The binder covered a mostly helical, largely hydrophobic surface of Sec8, an exocyst subunit from Rhabditina, with a few charged side chains around its edges. It was a 68-residue minibinder built from two helices. The structures and binding outcomes described here are all in silico predictions, not measurements.

Sec8 target sequence: MVKFLKIISLFKEPVLDLGHDLQSFYQLLSSILSQSKLRYIFDGLGHLCASIFIHSSQHMPRLSDSAKKRVCRNIWGVQQRLSQITARREAELDRARAFFELLSHDTDRLMLLIPDRKSQFTSAELGHLITLSVRSNPTLANQHGALEQRLAQLSSILKEPV

Starting binder sequence: SPFDDPEAGKNEVMKIVREAIEAEKQRRIREGKDTPEILELDRETIRRAEELLTRFLAKLLMLMLGNV

Computed backbone of the complex, before any changes:
């Protein structure tokens, strides 16, 4: 995973161009589609973006405090541009920001917050959140069984396997 | 190794994106969000829209993974 992330950083597109790409996508489609078909295509885009943002956590070896802030700013930036295009608040991207903002808590505090959040995220998403939290904590990342213990706690809270 | 190969990294990103698009299509079907008007979209228009969406989502995923 670390080598994969290094490869990605060597070949990535400039971050600031994503808003322009999204606008260009809208403009191209608006030239060939009715407004109702445009709305259909763009109605699912917020959910897709949020899914991609949250899914990306599975591929992160760890996430520093500065990286957490950058991720949340990137999600907010996409949300703002998409909301401008669709003329509505893209609330699913609030969920994606909330996922990464939960990592601002230490792992033990995060476990206490899970019962209040279990309706907002799937059990798989919560498992990935806890995994990333443990990997991002130097003490817990090096402690034998720390992740397995927290995932067992998560399964108990959710009353299902994780 | 797939992790040291730039093309293997791009292929993994594209796989993740295509699976996400398919899952969203299935979610829309389960939620009954398809309409007769939308179901009449021509296949070439759908193909072009999915190509552009796929490229955008791939950039999005690479942005996320490159900032960690």

At the start, the binder's second helix lay along Sec8 Leu18, Leu22, Phe25, Leu48, Ile52 and Phe53, while its first helix reached Tyr40, His47, His55 and His59. Every swap was made in the binder, and each design was compared with the parent sequence, meaning the best one so far.

Thr45Gln changed a second-helix residue that rested against Sec8 Leu33. The design was predicted to bind more tightly and became the parent sequence. Gln45 kept that contact and added a hydrogen bond to the backbone of Sec8 Ile32, probably because its longer side chain could carry an amide that far.

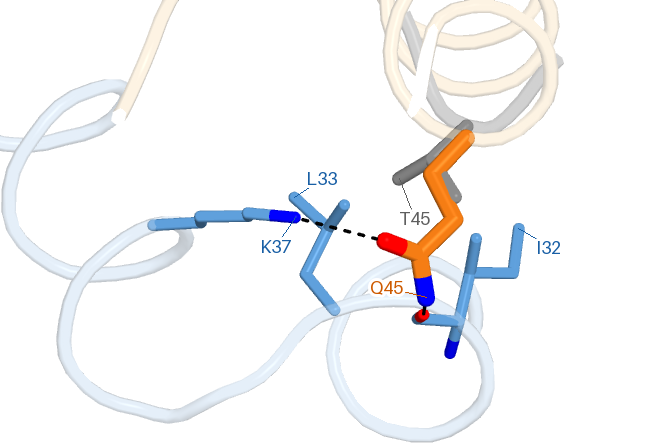
Thr45Gln beside Sec8 Ile32, Leu33 and Lys37, with the old side chain gray, the new one orange and target residues blue. Dashes in these pictures mark polar contacts in a single prediction; the description keeps to bonds found in a majority of the models.

Ile38Phe + Leu57Pro altered two second-helix residues, the first touching Sec8 Tyr40 and the second Leu48 and Ile52. The pair was predicted to destabilize the complex greatly, and no reliable binding arrangement emerged. Proline breaks a helix's backbone hydrogen bonding, making it the likelier cause, although it was not tested alone.

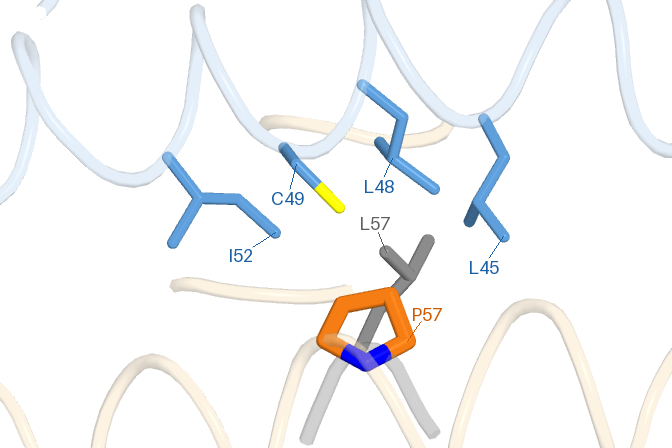
Leu57Pro near Sec8 Leu45, Leu48, Cys49 and Ile52.

In Gln45Trp + Leu60Val, the glutamine had supplied the bond to Sec8 Ile32, and the leucine had sat among Leu18, Cys49, Ile52 and Phe53. Predicted binding was much weaker. Trp45 still touched Sec8 Ile32 and Leu33 but made no hydrogen bond, and the shorter Val60 no longer reached Cys49. Either loss could have mattered.

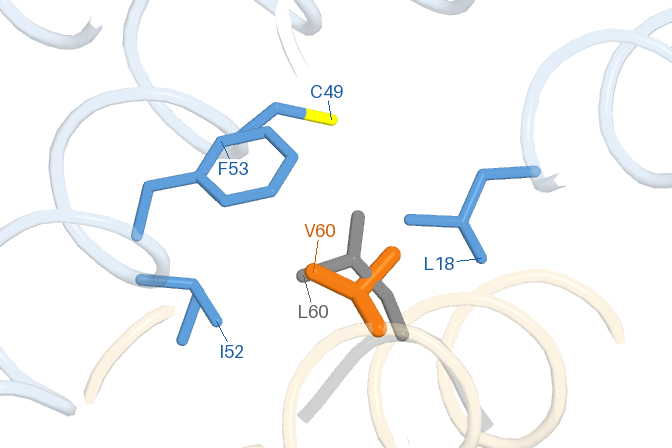
Leu60Val among Sec8 Leu18, Cys49, Ile52 and Phe53.

Phe56Tyr + Leu65Phe replaced second-helix side chains that met Sec8 Asp21 and Leu22, and His59, respectively. This design was predicted to bind far more weakly. Tyr56 kept the same neighbors, but the binder shifted and Phe65 moved against Sec8 Phe53, Val71 and Phe100. The binder's Met64 had occupied that pocket, so crowding was a plausible explanation.

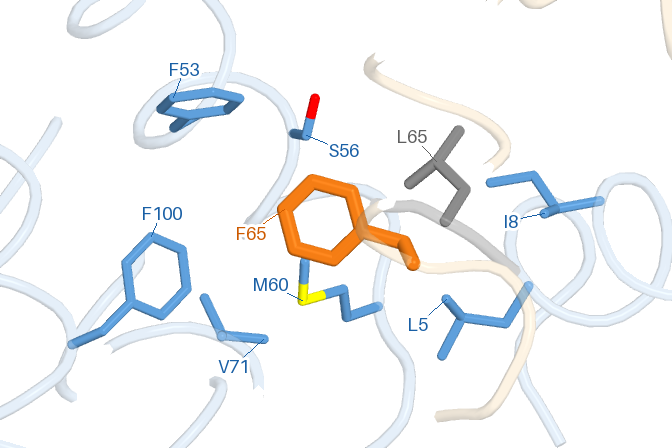
Leu65Phe with Sec8 Phe53, Ser56, Met60, Val71 and Phe100.

Phe56Arg + Val68Glu changed the same phenylalanine along with the terminal valine, which leaned on Sec8 Met60 and Leu63. The swaps were predicted to destabilize the complex severely, and the binder could not be placed with confidence. Both brought charge to hydrophobic contacts, where shedding water would probably be costly.

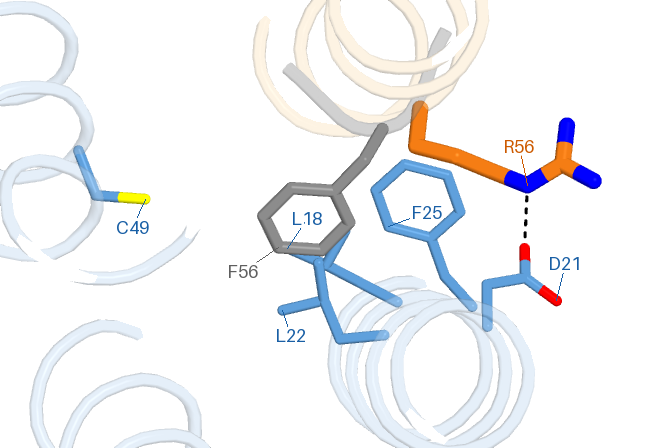
Phe56Arg near Sec8 Leu18, Asp21, Leu22, Phe25 and Cys49.

Leu60Tyr was a single swap of the leucine lying among Sec8 Leu18, Cys49, Ile52 and Phe53. Much weaker binding was predicted. The tyrosine retained Leu18 and Phe53 but lost Cys49 and Ile52, and farther along the helix the binder's Gln45 lost its hydrogen bond. With the earlier valine design, this suggested a pocket closely matched to leucine's size and shape.

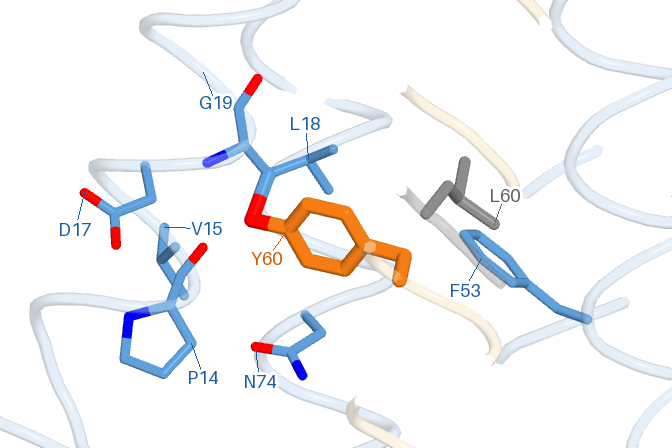
Leu60Tyr near Sec8 Val15, Leu18, Phe53 and Asn74.

Arg48Met + Val68Ser exchanged a second-helix arginine touching Sec8 Ile32 and the valine beside Sec8 Met60 and Leu63. Predicted stability was about the same, and the parent sequence was retained. Met48 preserved the Ile32 contact, while Ser68 found no lasting partner. Unless the swaps offset each other, neither the arginine's charge nor the terminal contact contributed much.

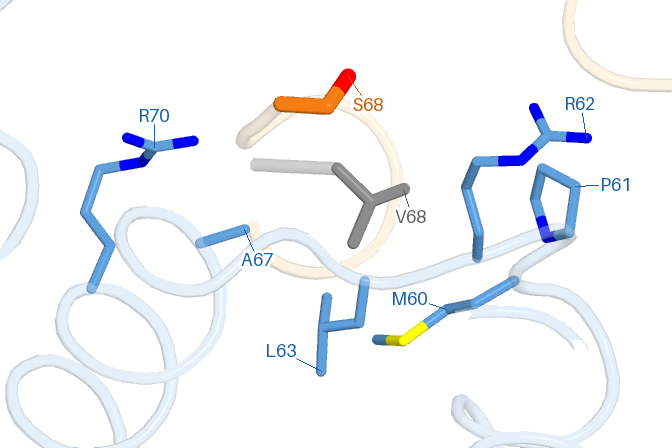
Val68Ser near Sec8 Met60, Leu63, Ala67 and Arg70.

Leu57Ala shortened the side chain that covered Sec8 Leu48 and Ile52. It was predicted to destabilize the complex. Alanine only grazed Ile52, and new contacts from the first helix apparently did not make up for the hydrophobic surface left uncovered.

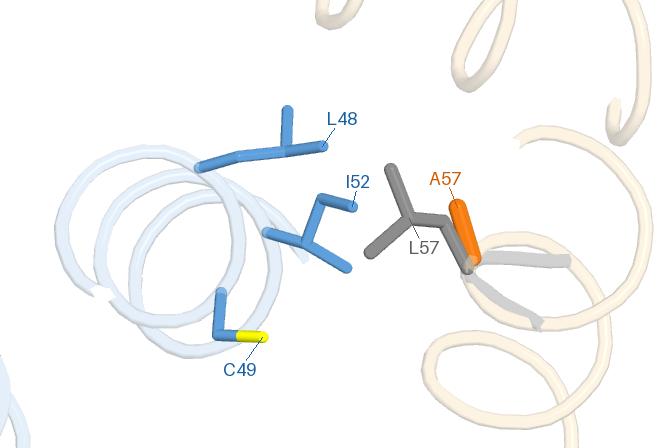
Leu57Ala beside Sec8 Leu48, Cys49 and Ile52.

Ala20Met + Met64Phe involved a first-helix alanine facing Sec8 Ile52 and the methionine lodged among Phe53, Val71 and Phe100. The design was predicted to bind more weakly. Both replacements touched more of Sec8, with Met20 reaching Ser51 and His55 and Phe64 reaching Ser56, Met60 and Ile75. However, the binder's Ile16 left Sec8 His55 and His59, and its Asp34 lost a hydrogen bond to Tyr40. The added bulk may have displaced these existing contacts.

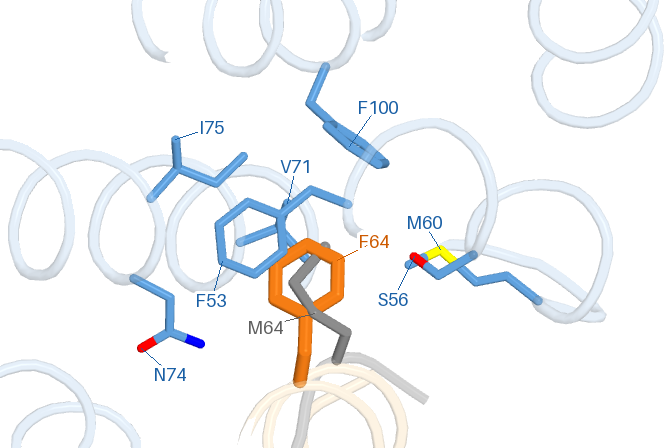
Met64Phe among Sec8 Phe53, Ser56, Met60, Val71, Ile75 and Phe100.

Leu52Ala + Phe56Trp changed residues one helical turn apart, the leucine lying on Sec8 Phe25, Leu28 and Leu29 and the phenylalanine on Asp21 and Leu22. Together they were predicted to destabilize the complex. Trp56 hydrogen-bonded to the backbone of Sec8 Leu18 and reached Cys49, but Ala52 kept only Phe25, and the binder's Gln45 lost its hydrogen bond. These losses may have outweighed anything the larger ring offered.

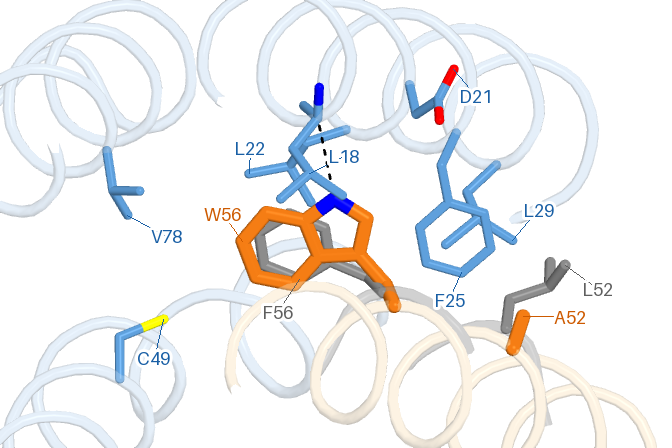
Phe56Trp and Leu52Ala with Sec8 Leu18, Leu22, Phe25, Leu29 and Cys49.

Ile16Val + Ala49Ser altered a first-helix contact with Sec8 His55 and His59 and a faint second-helix contact with Leu29. Predicted binding was essentially unchanged, so the swaps were not kept. Val16 held on to His55 alone, and Ser49 brushed Leu29 and Leu33. Both positions seemed to tolerate modest changes in this arrangement.

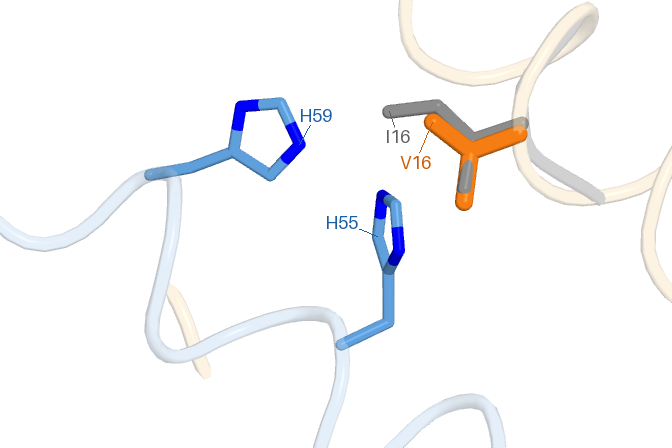
Ile16Val beside Sec8 His55 and His59.

Lys33Arg + Phe56Val changed a loop lysine that skimmed Sec8 Tyr40 and the phenylalanine next to Asp21 and Leu22. The design was predicted to bind much more weakly, with no dependable docking position. Since arginine preserved the loop's charge, suspicion fell mainly on valine, which is much smaller than phenylalanine and less suited to a helix.

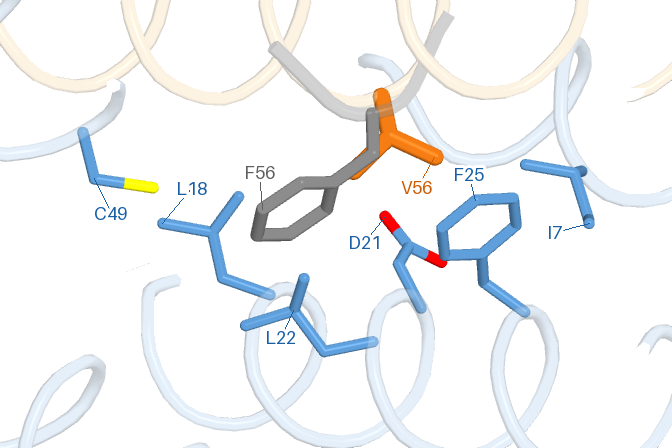
Phe56Val near Sec8 Leu18, Asp21, Leu22, Phe25 and Cys49.

Leu53Tyr + Leu57Ala replaced two second-helix leucines, which shared Sec8 Leu48 and also touched Phe25 and Ile52, respectively. The predicted destabilization was large. Tyr53 left Phe25, lay against Gly44, Leu45 and Leu48, and hydrogen-bonded to the backbone of Ile41, while the binder's bonds to Sec8 His47 and Tyr40 disappeared. Leu57Ala alone had cost less, suggesting that tyrosine added to the penalty in this setting.

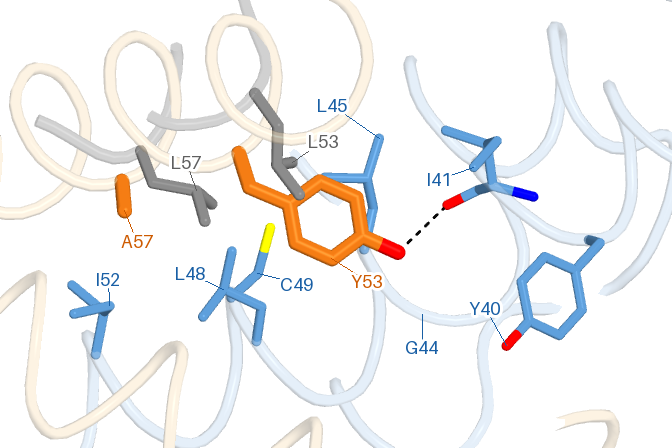
Leu53Tyr and Leu57Ala with Sec8 Ile41, Gly44, Leu45, Leu48 and Ile52.

Met64Asp + Leu65Lys changed the end of the second helix, where methionine met Sec8 Phe53, Val71 and Phe100 and leucine met His59. Far weaker binding was predicted, and no credible arrangement was found. Burying an aspartate in that hydrophobic pocket was probably costly, though the lysine may have contributed.

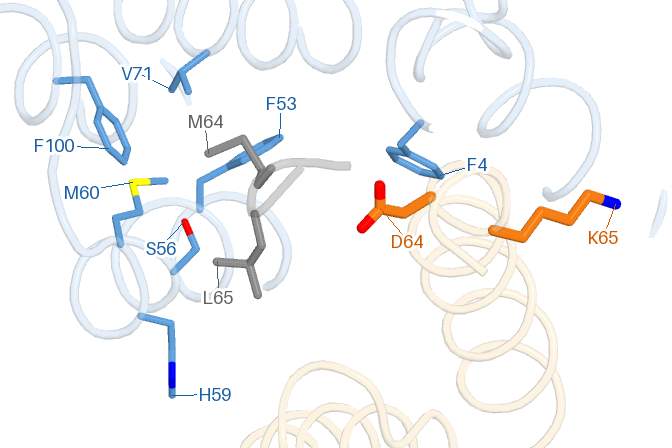
Met64Asp and Leu65Lys, laid onto the parent's pose, near Sec8 Phe53, His59, Val71 and Phe100.

Asp42Ala replaced a second-helix residue that had no persistent contact with Sec8. It was predicted to destabilize the complex greatly, leaving the binder's placement uncertain. The contacts did not explain this result.

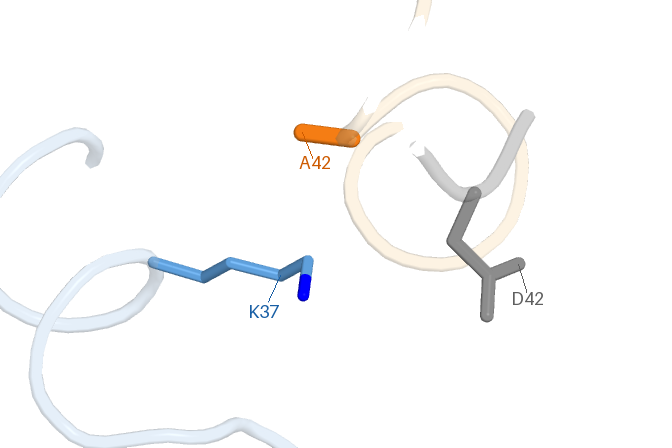
Asp42Ala near Sec8 Lys37.

Pro2Ile + Ala20Glu changed two first-helix residues, a proline with no regular Sec8 partner and the alanine facing Ile52. The design was predicted to bind much more tightly and became the parent sequence. The binder shifted, placing Glu20 against Sec8 Leu33, Lys37, Tyr40 and Ile41, while Ile2 lightly touched Ile52. The binder's Ile16 moved from the target's histidines to Tyr40. An acidic group near Lys37 may have favored this new placement, but neither swap was tested alone.

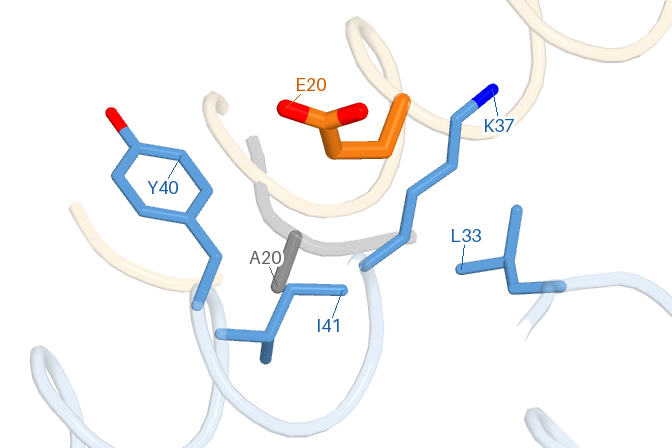
Ala20Glu with Sec8 Leu33, Lys37, Tyr40 and Ile41, the old binder laid onto the new pose.

Pro6Ile + Leu53Tyr altered a first-helix proline that now touched Sec8 Phe4 and a leucine that touched Phe25. The pair was predicted to stabilize the complex and was carried forward. The binder shifted again: Ile6 met Sec8 Ile52, Tyr53 stayed on Phe25, and the binder's Glu12 gained a hydrogen bond to Tyr40. Removing proline may have steadied the helix while offering a larger hydrophobic side chain. Tyrosine had appeared unfavorable in the earlier arrangement, so its effect may have depended on context.

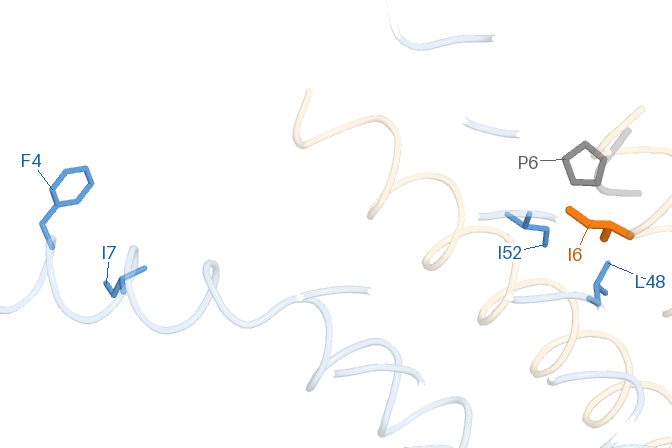
Pro6Ile near Sec8 Phe4, Ile7, Leu48 and Ile52.

Glu20Leu + Phe56Leu replaced the glutamate, by then salt-bridged to Sec8 Lys37 and touching Ile32 and Leu33, and the phenylalanine, by then among Leu18, Leu22, Leu45 and Cys49. Predicted binding became much weaker. In a shifted complex, Leu20 had no stable partner, Leu56 touched only Sec8 Asp21 and Leu22, and the binder's Glu12 lost its bond to Tyr40. Losing the charge pair and the ring's reach could both have contributed.

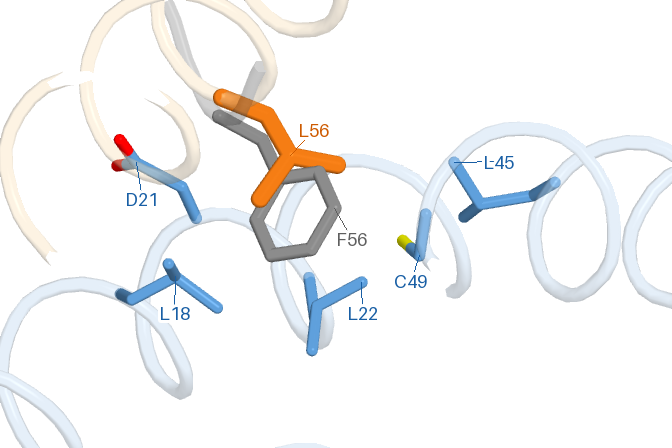
Phe56Leu near Sec8 Leu18, Asp21, Leu22, Leu45 and Cys49.

The best design overall carried Pro2Ile + Pro6Ile + Ala20Glu + Thr45Gln + Leu53Tyr. It was predicted to bind much more tightly than the starting binder, with a confidently modelled interface.

Final binder sequence: SIFDDIEAGKNEVMKIVREEIEAEKQRRIREGKDTPEILELDREQIRRAEELYTRFLAKLLMLMLGNV

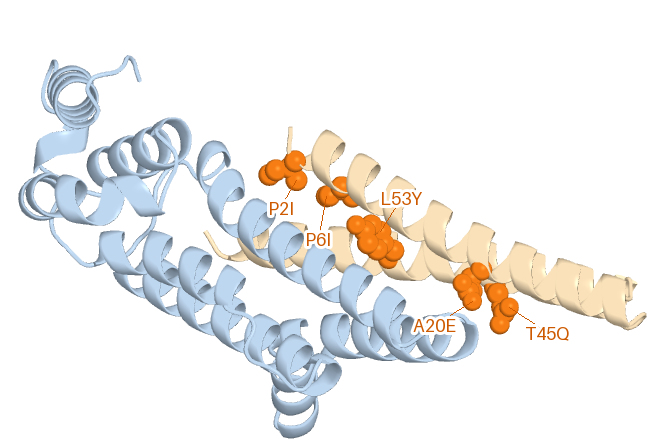
The final complex, with Sec8 pale blue, the binder pale orange and side chains that differ from the start shown as orange spheres.

The predictions favored a hydrophobic face along the binder's second helix: Leu52 on Sec8 Phe25, Leu57 on Leu48, Leu60 among Cys49, Ile52 and Phe53, and Met64 against Phe53, Val71 and Phe100. They also favored Phe56 beside Sec8 Leu18 and Leu22, although every replacement there came with a second swap.

Around that core, the preferred binder paired Glu20 with Sec8 Lys37, Glu12 with Tyr40, and Arg55 and Lys59 with Asp21. Its Ile2 and Ile6 covered the region from Sec8 Ile52 to Ser56, and Ile16 lay against Tyr40 and Ile41. Gln45 remained beside Sec8 Ile32, though without its earlier hydrogen bond.

The predictions argued against charges in the hydrophobic pockets, proline within the second helix, trimming the core leucines, extra bulk at binder positions 60, 64 and 65, and replacing Asp42 with alanine. Added contacts did not by themselves signal tighter predicted binding, especially when established ones were lost elsewhere.